User: What surface of bacterial thioredoxin does this minibinder cover?

Target sequence: MASEHVVNVTAETFAQEVLQSDVPIIVDFWAEWCGPCKAIAPFYEQLAANYGGKVKVAKVNVDHAQNIAAKYGIQAIPTFIAFKGGQPVNQLRGASKGELEKLFANAAA

Starting binder: DLSYDDLEDDDVVLVIFKIYPNGKPPKPKFLRYKKDDEEGKKKYEEEKQKFYDEYKEELKKQQ

Expert: It covers the region around the target's redox-active cysteines, including Trp33 and Pro36, the neighbouring helix face from Ala39 to Phe43, and the stretches from Ile74 to Ile77 and Arg93 to Lys97. Every structure and outcome here is a computed prediction, and none is a measurement. Each step is compared with the parent, the best design so far.

User: The first step changes the binder's Tyr4 to Arg and Leu14 to Met. What happens?

Expert: Predicted binding is about the same, so the parent stays. Tyr4, in the binder's opening loop, rests against target Phe43 and Lys97, whereas Arg finds no lasting contact. Leu14, in the first strand, lies on target Ala76, Arg93 and Gly94, and Met keeps only Gly94. The contacts don't explain why these losses are tolerated.

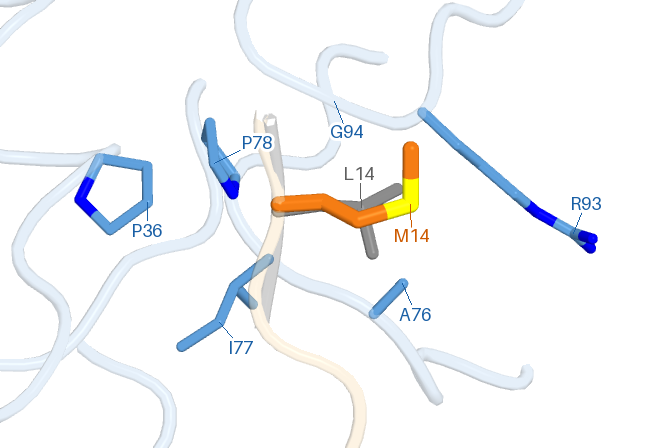
Leu14 to Met near target Ala76, Arg93 and Gly94, with the old side chain gray, the new one orange and target residues blue. These views use one predicted model apiece and draw its polar contacts as dashes; the text goes by what most predictions agree on, which may be fewer bonds.

User: What about Asp11 to Gly with Leu14 to Val?

Expert: The pair underperforms in silico and has no reliable pose. Both sit in the first strand, where Asp11 only grazes target Ala95 and Ser96. Gly may loosen the strand, or Val may fall short of the surface that Leu covers.

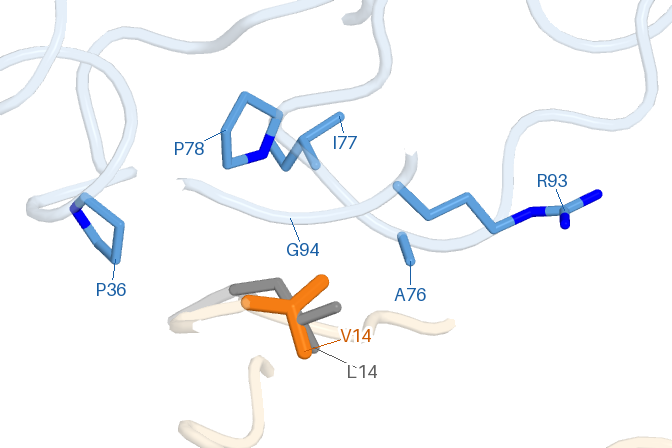
Leu14 to Val near target Ala76, Arg93 and Gly94.

User: And Tyr4 to Gly alone?

Expert: It is predicted to bind worse, and its placement becomes uncertain. Gly removes the ring lying against target Phe43 and Lys97 and makes the loop more flexible. Since the variant with Arg holds up, the ring itself may not be essential.

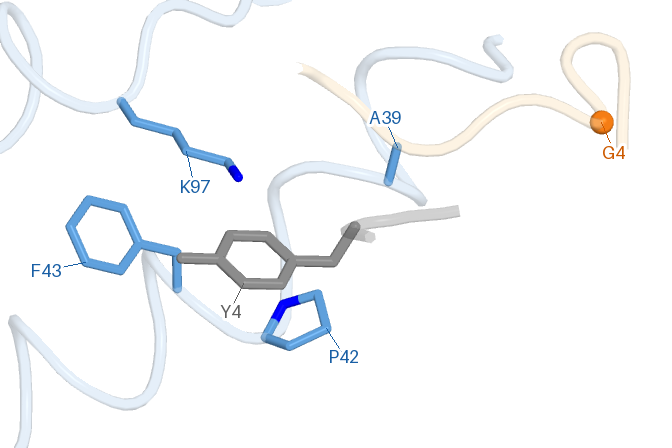
Tyr4 to Gly, laid onto the parent's pose, near target Phe43 and Lys97.

User: How does Leu7 to Trp with Ile16 to Ser fare?

Expert: Predicted binding is far worse, with no dependable pose. In the parent, loop residue Leu7 fits against target Ala39, Ile40 and Lys97, and strand residue Ile16 meets target Ala76. Trp could be too bulky for the first site, or Ser too small and polar for the second.

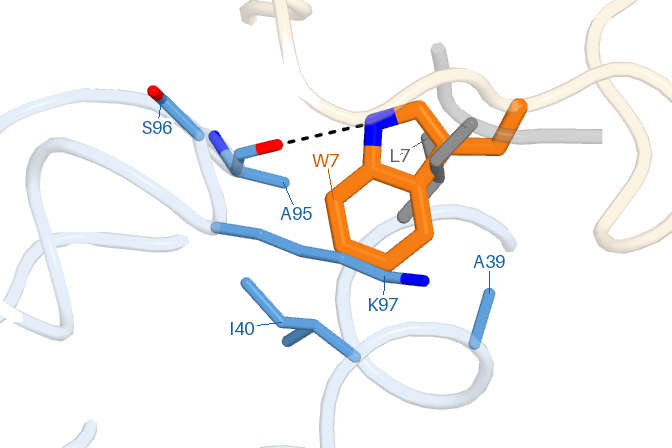
Leu7 to Trp near target Ala39, Ile40 and Lys97.

User: Next is Ser3 to Thr with Tyr52 to Arg.

Expert: This variant outperforms in silico and becomes the parent. Thr3, in the opening loop, brushes target Ala39 just as Ser did. On the binder's helix, Tyr52 lies against target Gln75, while Arg touches it only lightly and binder Lys48 now settles against it. Long polar side chains may suit that glutamine, but neither substitution can be credited alone.

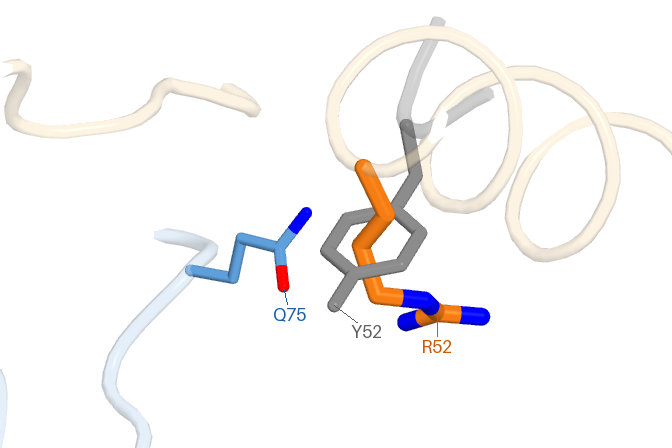
Tyr52 to Arg beside target Gln75.

User: What if that Arg52 goes to Leu?

Expert: The design is predicted to bind worse. The light contact with target Gln75 disappears, perhaps because Leu is shorter and offers nothing polar to the glutamine's amide.

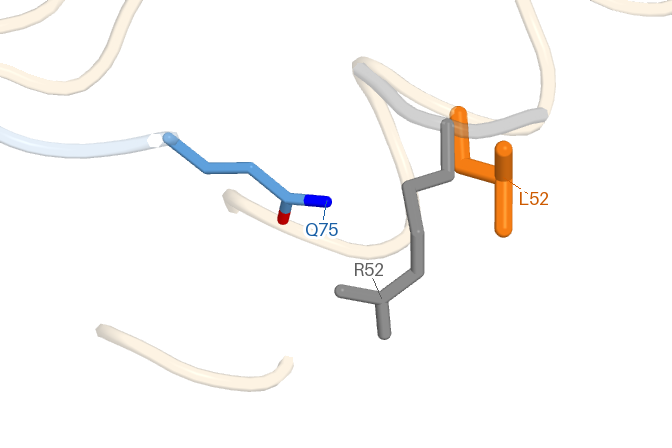
Arg52 to Leu beside target Gln75.

User: And Tyr4 to Ala?

Expert: It underperforms by a wide margin in silico. The backbone at position 4 keeps a hydrogen bond to target Lys97 and gains one to target Ala39, but the side-chain packing on Phe43 and Lys97 goes. Binder Lys48 also leaves target Gln75. The extra bond apparently cannot make up for a much smaller side chain.

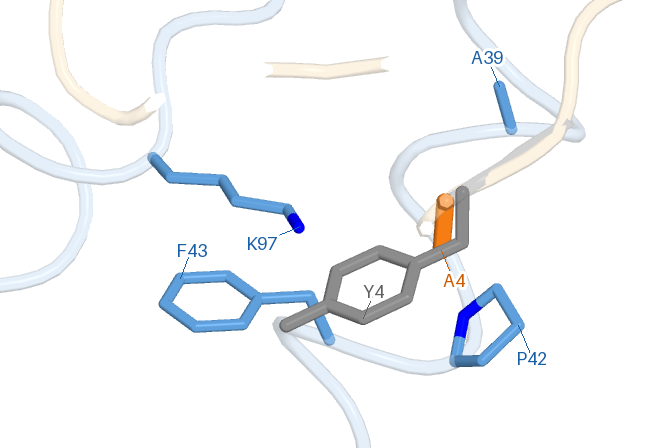
Tyr4 to Ala near target Ala39, Phe43 and Lys97.

User: What does Phe17 to Gln do?

Expert: The prediction is much worse, and no pose is trustworthy. Just past the first strand, Phe17 nestles among target Trp33, Val62 and Ile74 through Ile77, with a backbone hydrogen bond to Gln75. That largely nonpolar hollow probably needs the broad ring, which a flexible, polar side chain cannot replace.

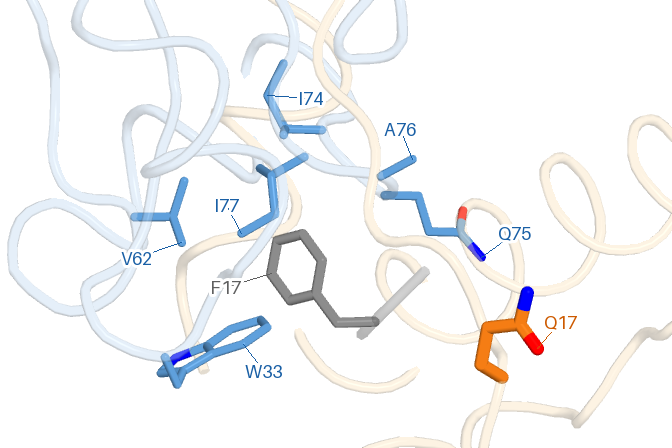
Phe17 to Gln, laid onto the parent's pose, among target Trp33, Val62, Ile74 and Ile77.

User: How about Thr3 to Ser with Tyr4 to Glu?

Expert: Together they are predicted to bind far worse, without a settled pose. Thr3 only skims target Ala39, so losing Tyr4's packing on target Phe43 and Lys97 seems the likelier cause, though the pair doesn't isolate it.

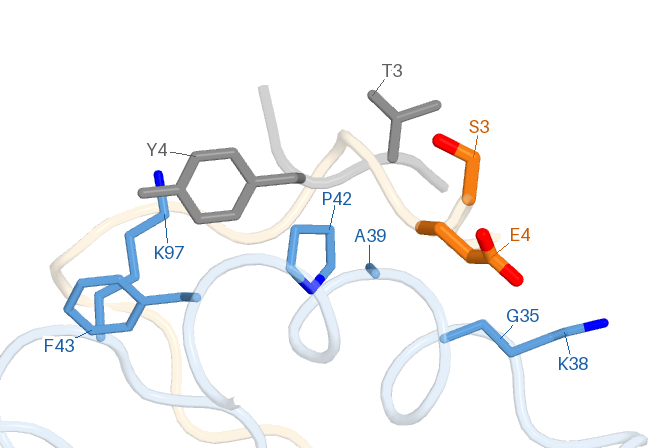
Thr3 to Ser and Tyr4 to Glu, laid onto the parent's pose, near target Ala39, Phe43 and Lys97.

User: And Asp9 to Gln?

Expert: Predicted binding is better, and this becomes the parent, keeping Thr3 and Arg52. Asp9, in the opening loop, has a backbone hydrogen bond to target Gly98, whereas Gln merely brushes target Ser96, Lys97 and Gly98. Those contacts don't explain the gain. Removing a negative charge from an acidic loop near target Glu99 might help.

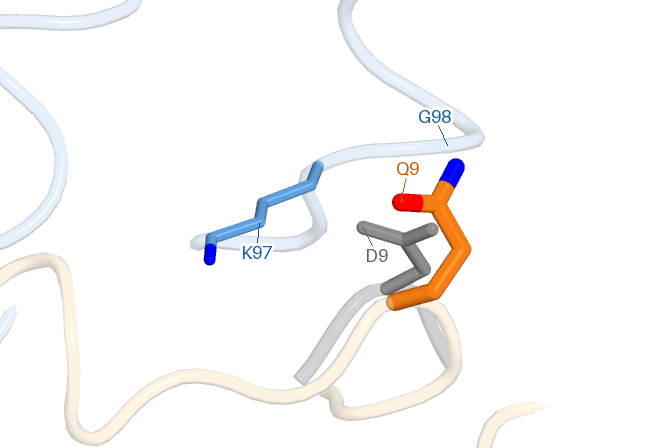
Asp9 to Gln near target Lys97 and Gly98.

User: What comes of Lys24 to Gly?

Expert: It underperforms badly in silico, although neither residue at this loop position has a lasting target contact. Elsewhere, binder Leu14, Phe17 and Ile19 lose target Ala76, Val62 and Gln66 respectively, while binder Ile16 gains Ala76 and Pro26 gains Trp33. A more flexible loop may shift how the binder sits.

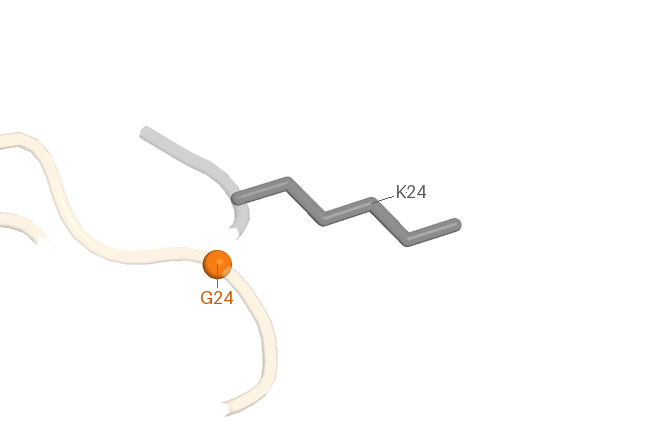
Lys24 to Gly, with no target residue close enough to be drawn.

User: And Ile19 to Gly, in the same loop?

Expert: This is predicted to bind much worse. Ile19's packing on target Gln66 vanishes. Binder Tyr20 gains hydrogen bonds to target Val62 and Asp63, but Phe17 loses Val62, and the binder's Tyr44 and Lys48 lose target Ala76 and Gln75. A substantial side chain here may hold the loop in place.

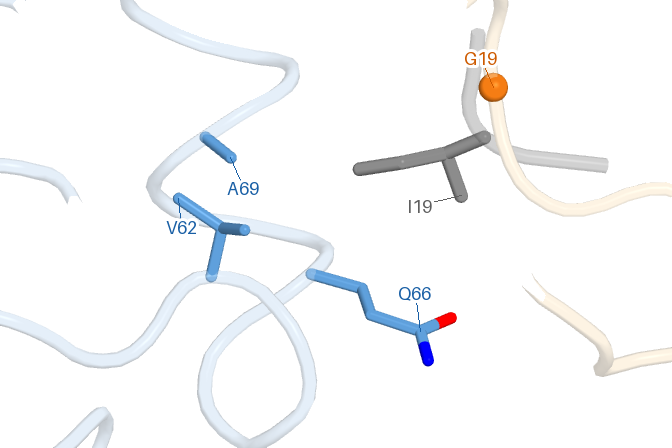
Ile19 to Gly near target Val62, Gln66 and Ala69.

User: Next, Arg52 to Lys with Lys61 to Glu?

Expert: The pair underperforms in silico. In the current parent, Arg52 both lies against target Gln75 and hydrogen bonds to it, while Lys only grazes it. Position 61, near the helix's end, has no steady target contact either way. The lost bond is a plausible cause, but the charge reversal could matter too.

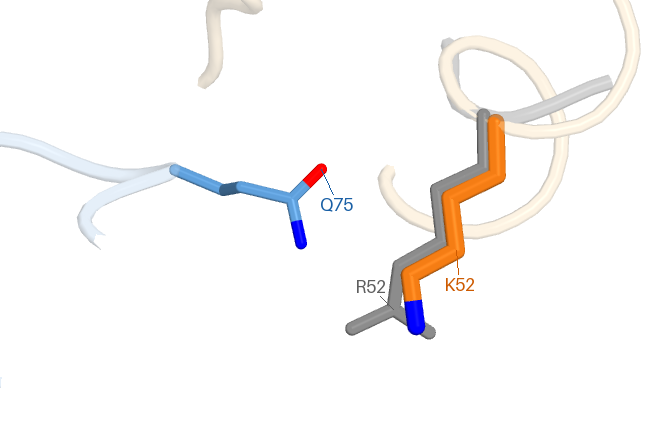
Arg52 to Lys beside target Gln75.

User: What about Ile19 to Tyr with Arg52 to Lys?

Expert: The prediction hardly moves, and the parent stays. Tyr19 keeps the packing on target Gln66 and adds hydrogen bonds to the target's Val62 backbone and Asp63. Meanwhile, binder Lys52 and Lys48 are off target Gln75, and binder Tyr44 leaves Ala76. Gains at the loop may offset losses along the helix.

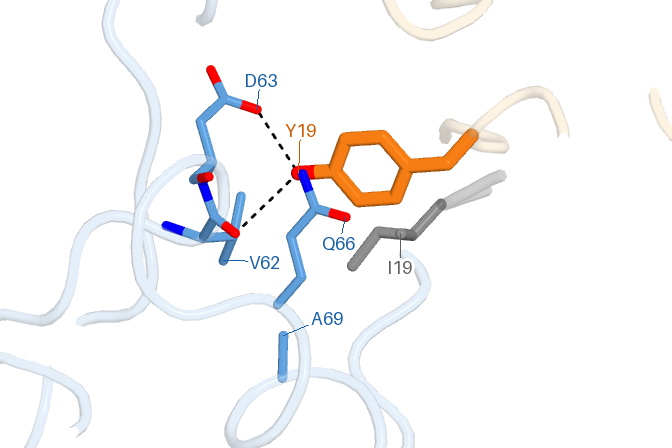
Ile19 to Tyr near target Val62, Asp63 and Gln66.

User: And Tyr4 to Arg with Leu7 to Met?

Expert: Predicted binding is far worse, and the pose is unreliable. The two original residues together cover target Ala39, Ile40, Phe43 and Lys97. Arg4 is tolerated in the first step, which casts suspicion on Met7 or on changing both at once, although the parent differs now.

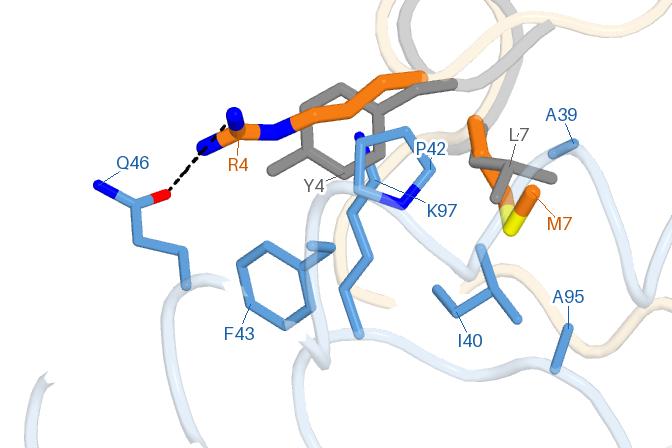
Tyr4 to Arg and Leu7 to Met near target Ala39, Ile40, Phe43 and Lys97.

User: How does Leu2 to Phe with Val12 to Ala do?

Expert: It heavily underperforms in silico, with no convincing placement. Leu2, in the opening loop, rests on target Pro36 and Ala39, and strand residue Val12 skims target Arg93 through Ser96. Phe may crowd its site, or Ala may weaken the strand.

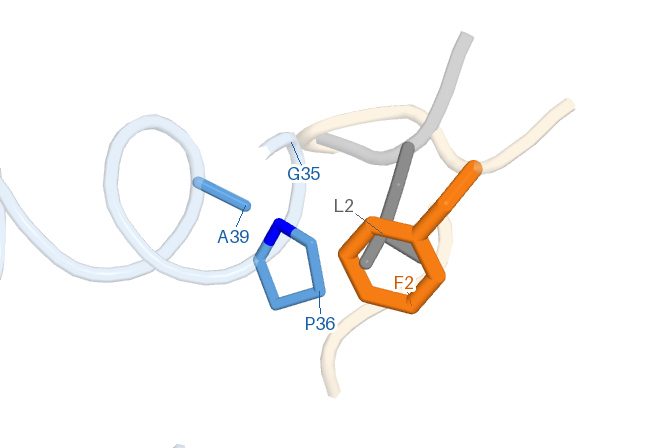
Leu2 to Phe near target Gly35, Pro36 and Ala39.

User: What does Ile19 to Tyr do by itself?

Expert: It comes out level with the parent in silico and is not kept. Tyr again holds target Gln66 and bonds to Val62 and Asp63, while binder Val15, Ile16 and Pro26 gain target Cys34, Ala76 and Trp33. However, binder Asp11, Tyr44 and Lys48 lose target Ser96, Ala76 and Gln75. It looks like an even trade.

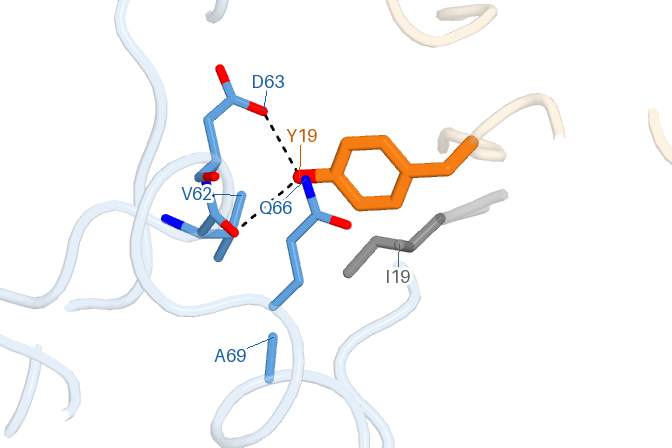
Ile19 to Tyr near target Val62, Asp63, Gln66 and Ala69.

User: And Arg52 to Lys by itself?

Expert: That is predicted to bind far worse. Both the hydrogen bond and the packing with target Gln75 are lost, suggesting that Arg's longer reach and flat guanidinium group matter beyond its charge. Lys may cost little alongside Tyr19 because that loop makes other bonds. The contacts don't explain the milder loss alongside Glu61.

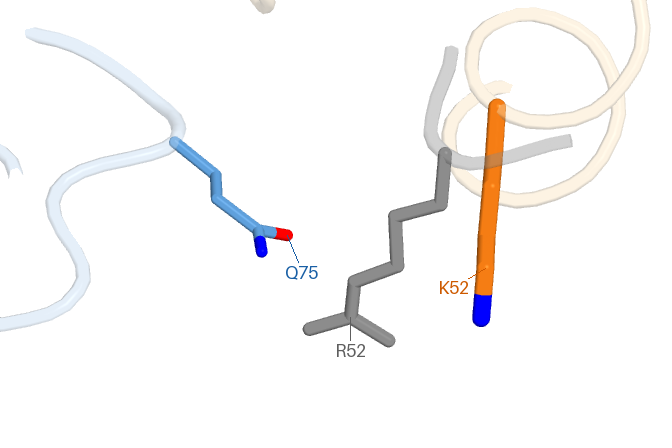
Arg52 to Lys, on its own, beside target Gln75.

User: What about Tyr4 to Asp with Phe30 to Leu?

Expert: The pair underperforms by a large margin in silico. Asp4 forms a salt bridge with target Lys97 but gives up Phe43. In the second strand, Leu30 still meets target Pro36, as Phe does. Binder Val15 and Ile16 gain contacts, but Leu2, Phe17 and Ile19 lose target Ala39, Val62 and Gln66. The salt bridge seems insufficient, though either substitution could be responsible.

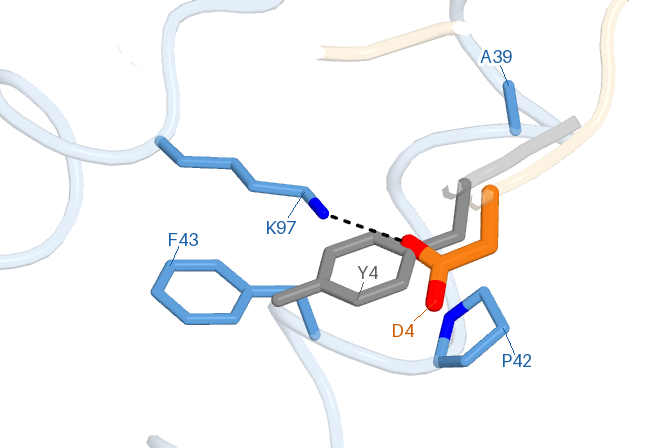
Tyr4 to Asp near target Phe43 and Lys97.

User: Which design is best overall, and what does this target want?

Expert: The best carries Ser3 to Thr, Asp9 to Gln and Tyr52 to Arg. It is predicted to bind far better than the start, with a confidently modelled interface.

Final binder: DLTYDDLEQDDVVLVIFKIYPNGKPPKPKFLRYKKDDEEGKKKYEEEKQKFRDEYKEELKKQQ

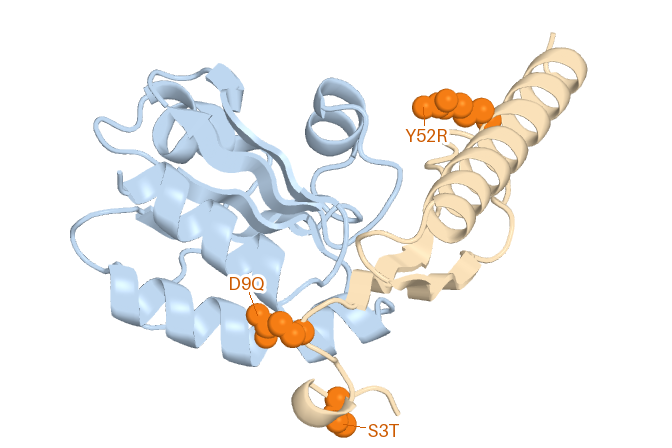
The final complex, with the target pale blue, the binder pale orange and side chains that differ from the start as orange spheres.

The predictions favor a nonpolar centre with polar edges. Binder Val13, Val15 and Phe17 form backbone hydrogen bonds with target Ala95, Ile77 and Gln75, and Phe17's ring fills the hollow beside target Trp33. Binder Leu2, Tyr4 and Leu7 cover the helix face from target Pro36 to Phe43, along with Lys97. Tyr is the safest choice at position 4, while the case for the leucines rests on paired substitutions.

At the edges, the predictions favor Arg at binder position 52 for target Gln75, neutral Gln over Asp at 9, and a large side chain, Ile or Tyr, at 19 for target Gln66. They disfavor Gln at 17, small or acidic residues at 4, Leu or Lys alone at 52, and Gly at 19 or 24, even though position 24 has no steady contact with the target.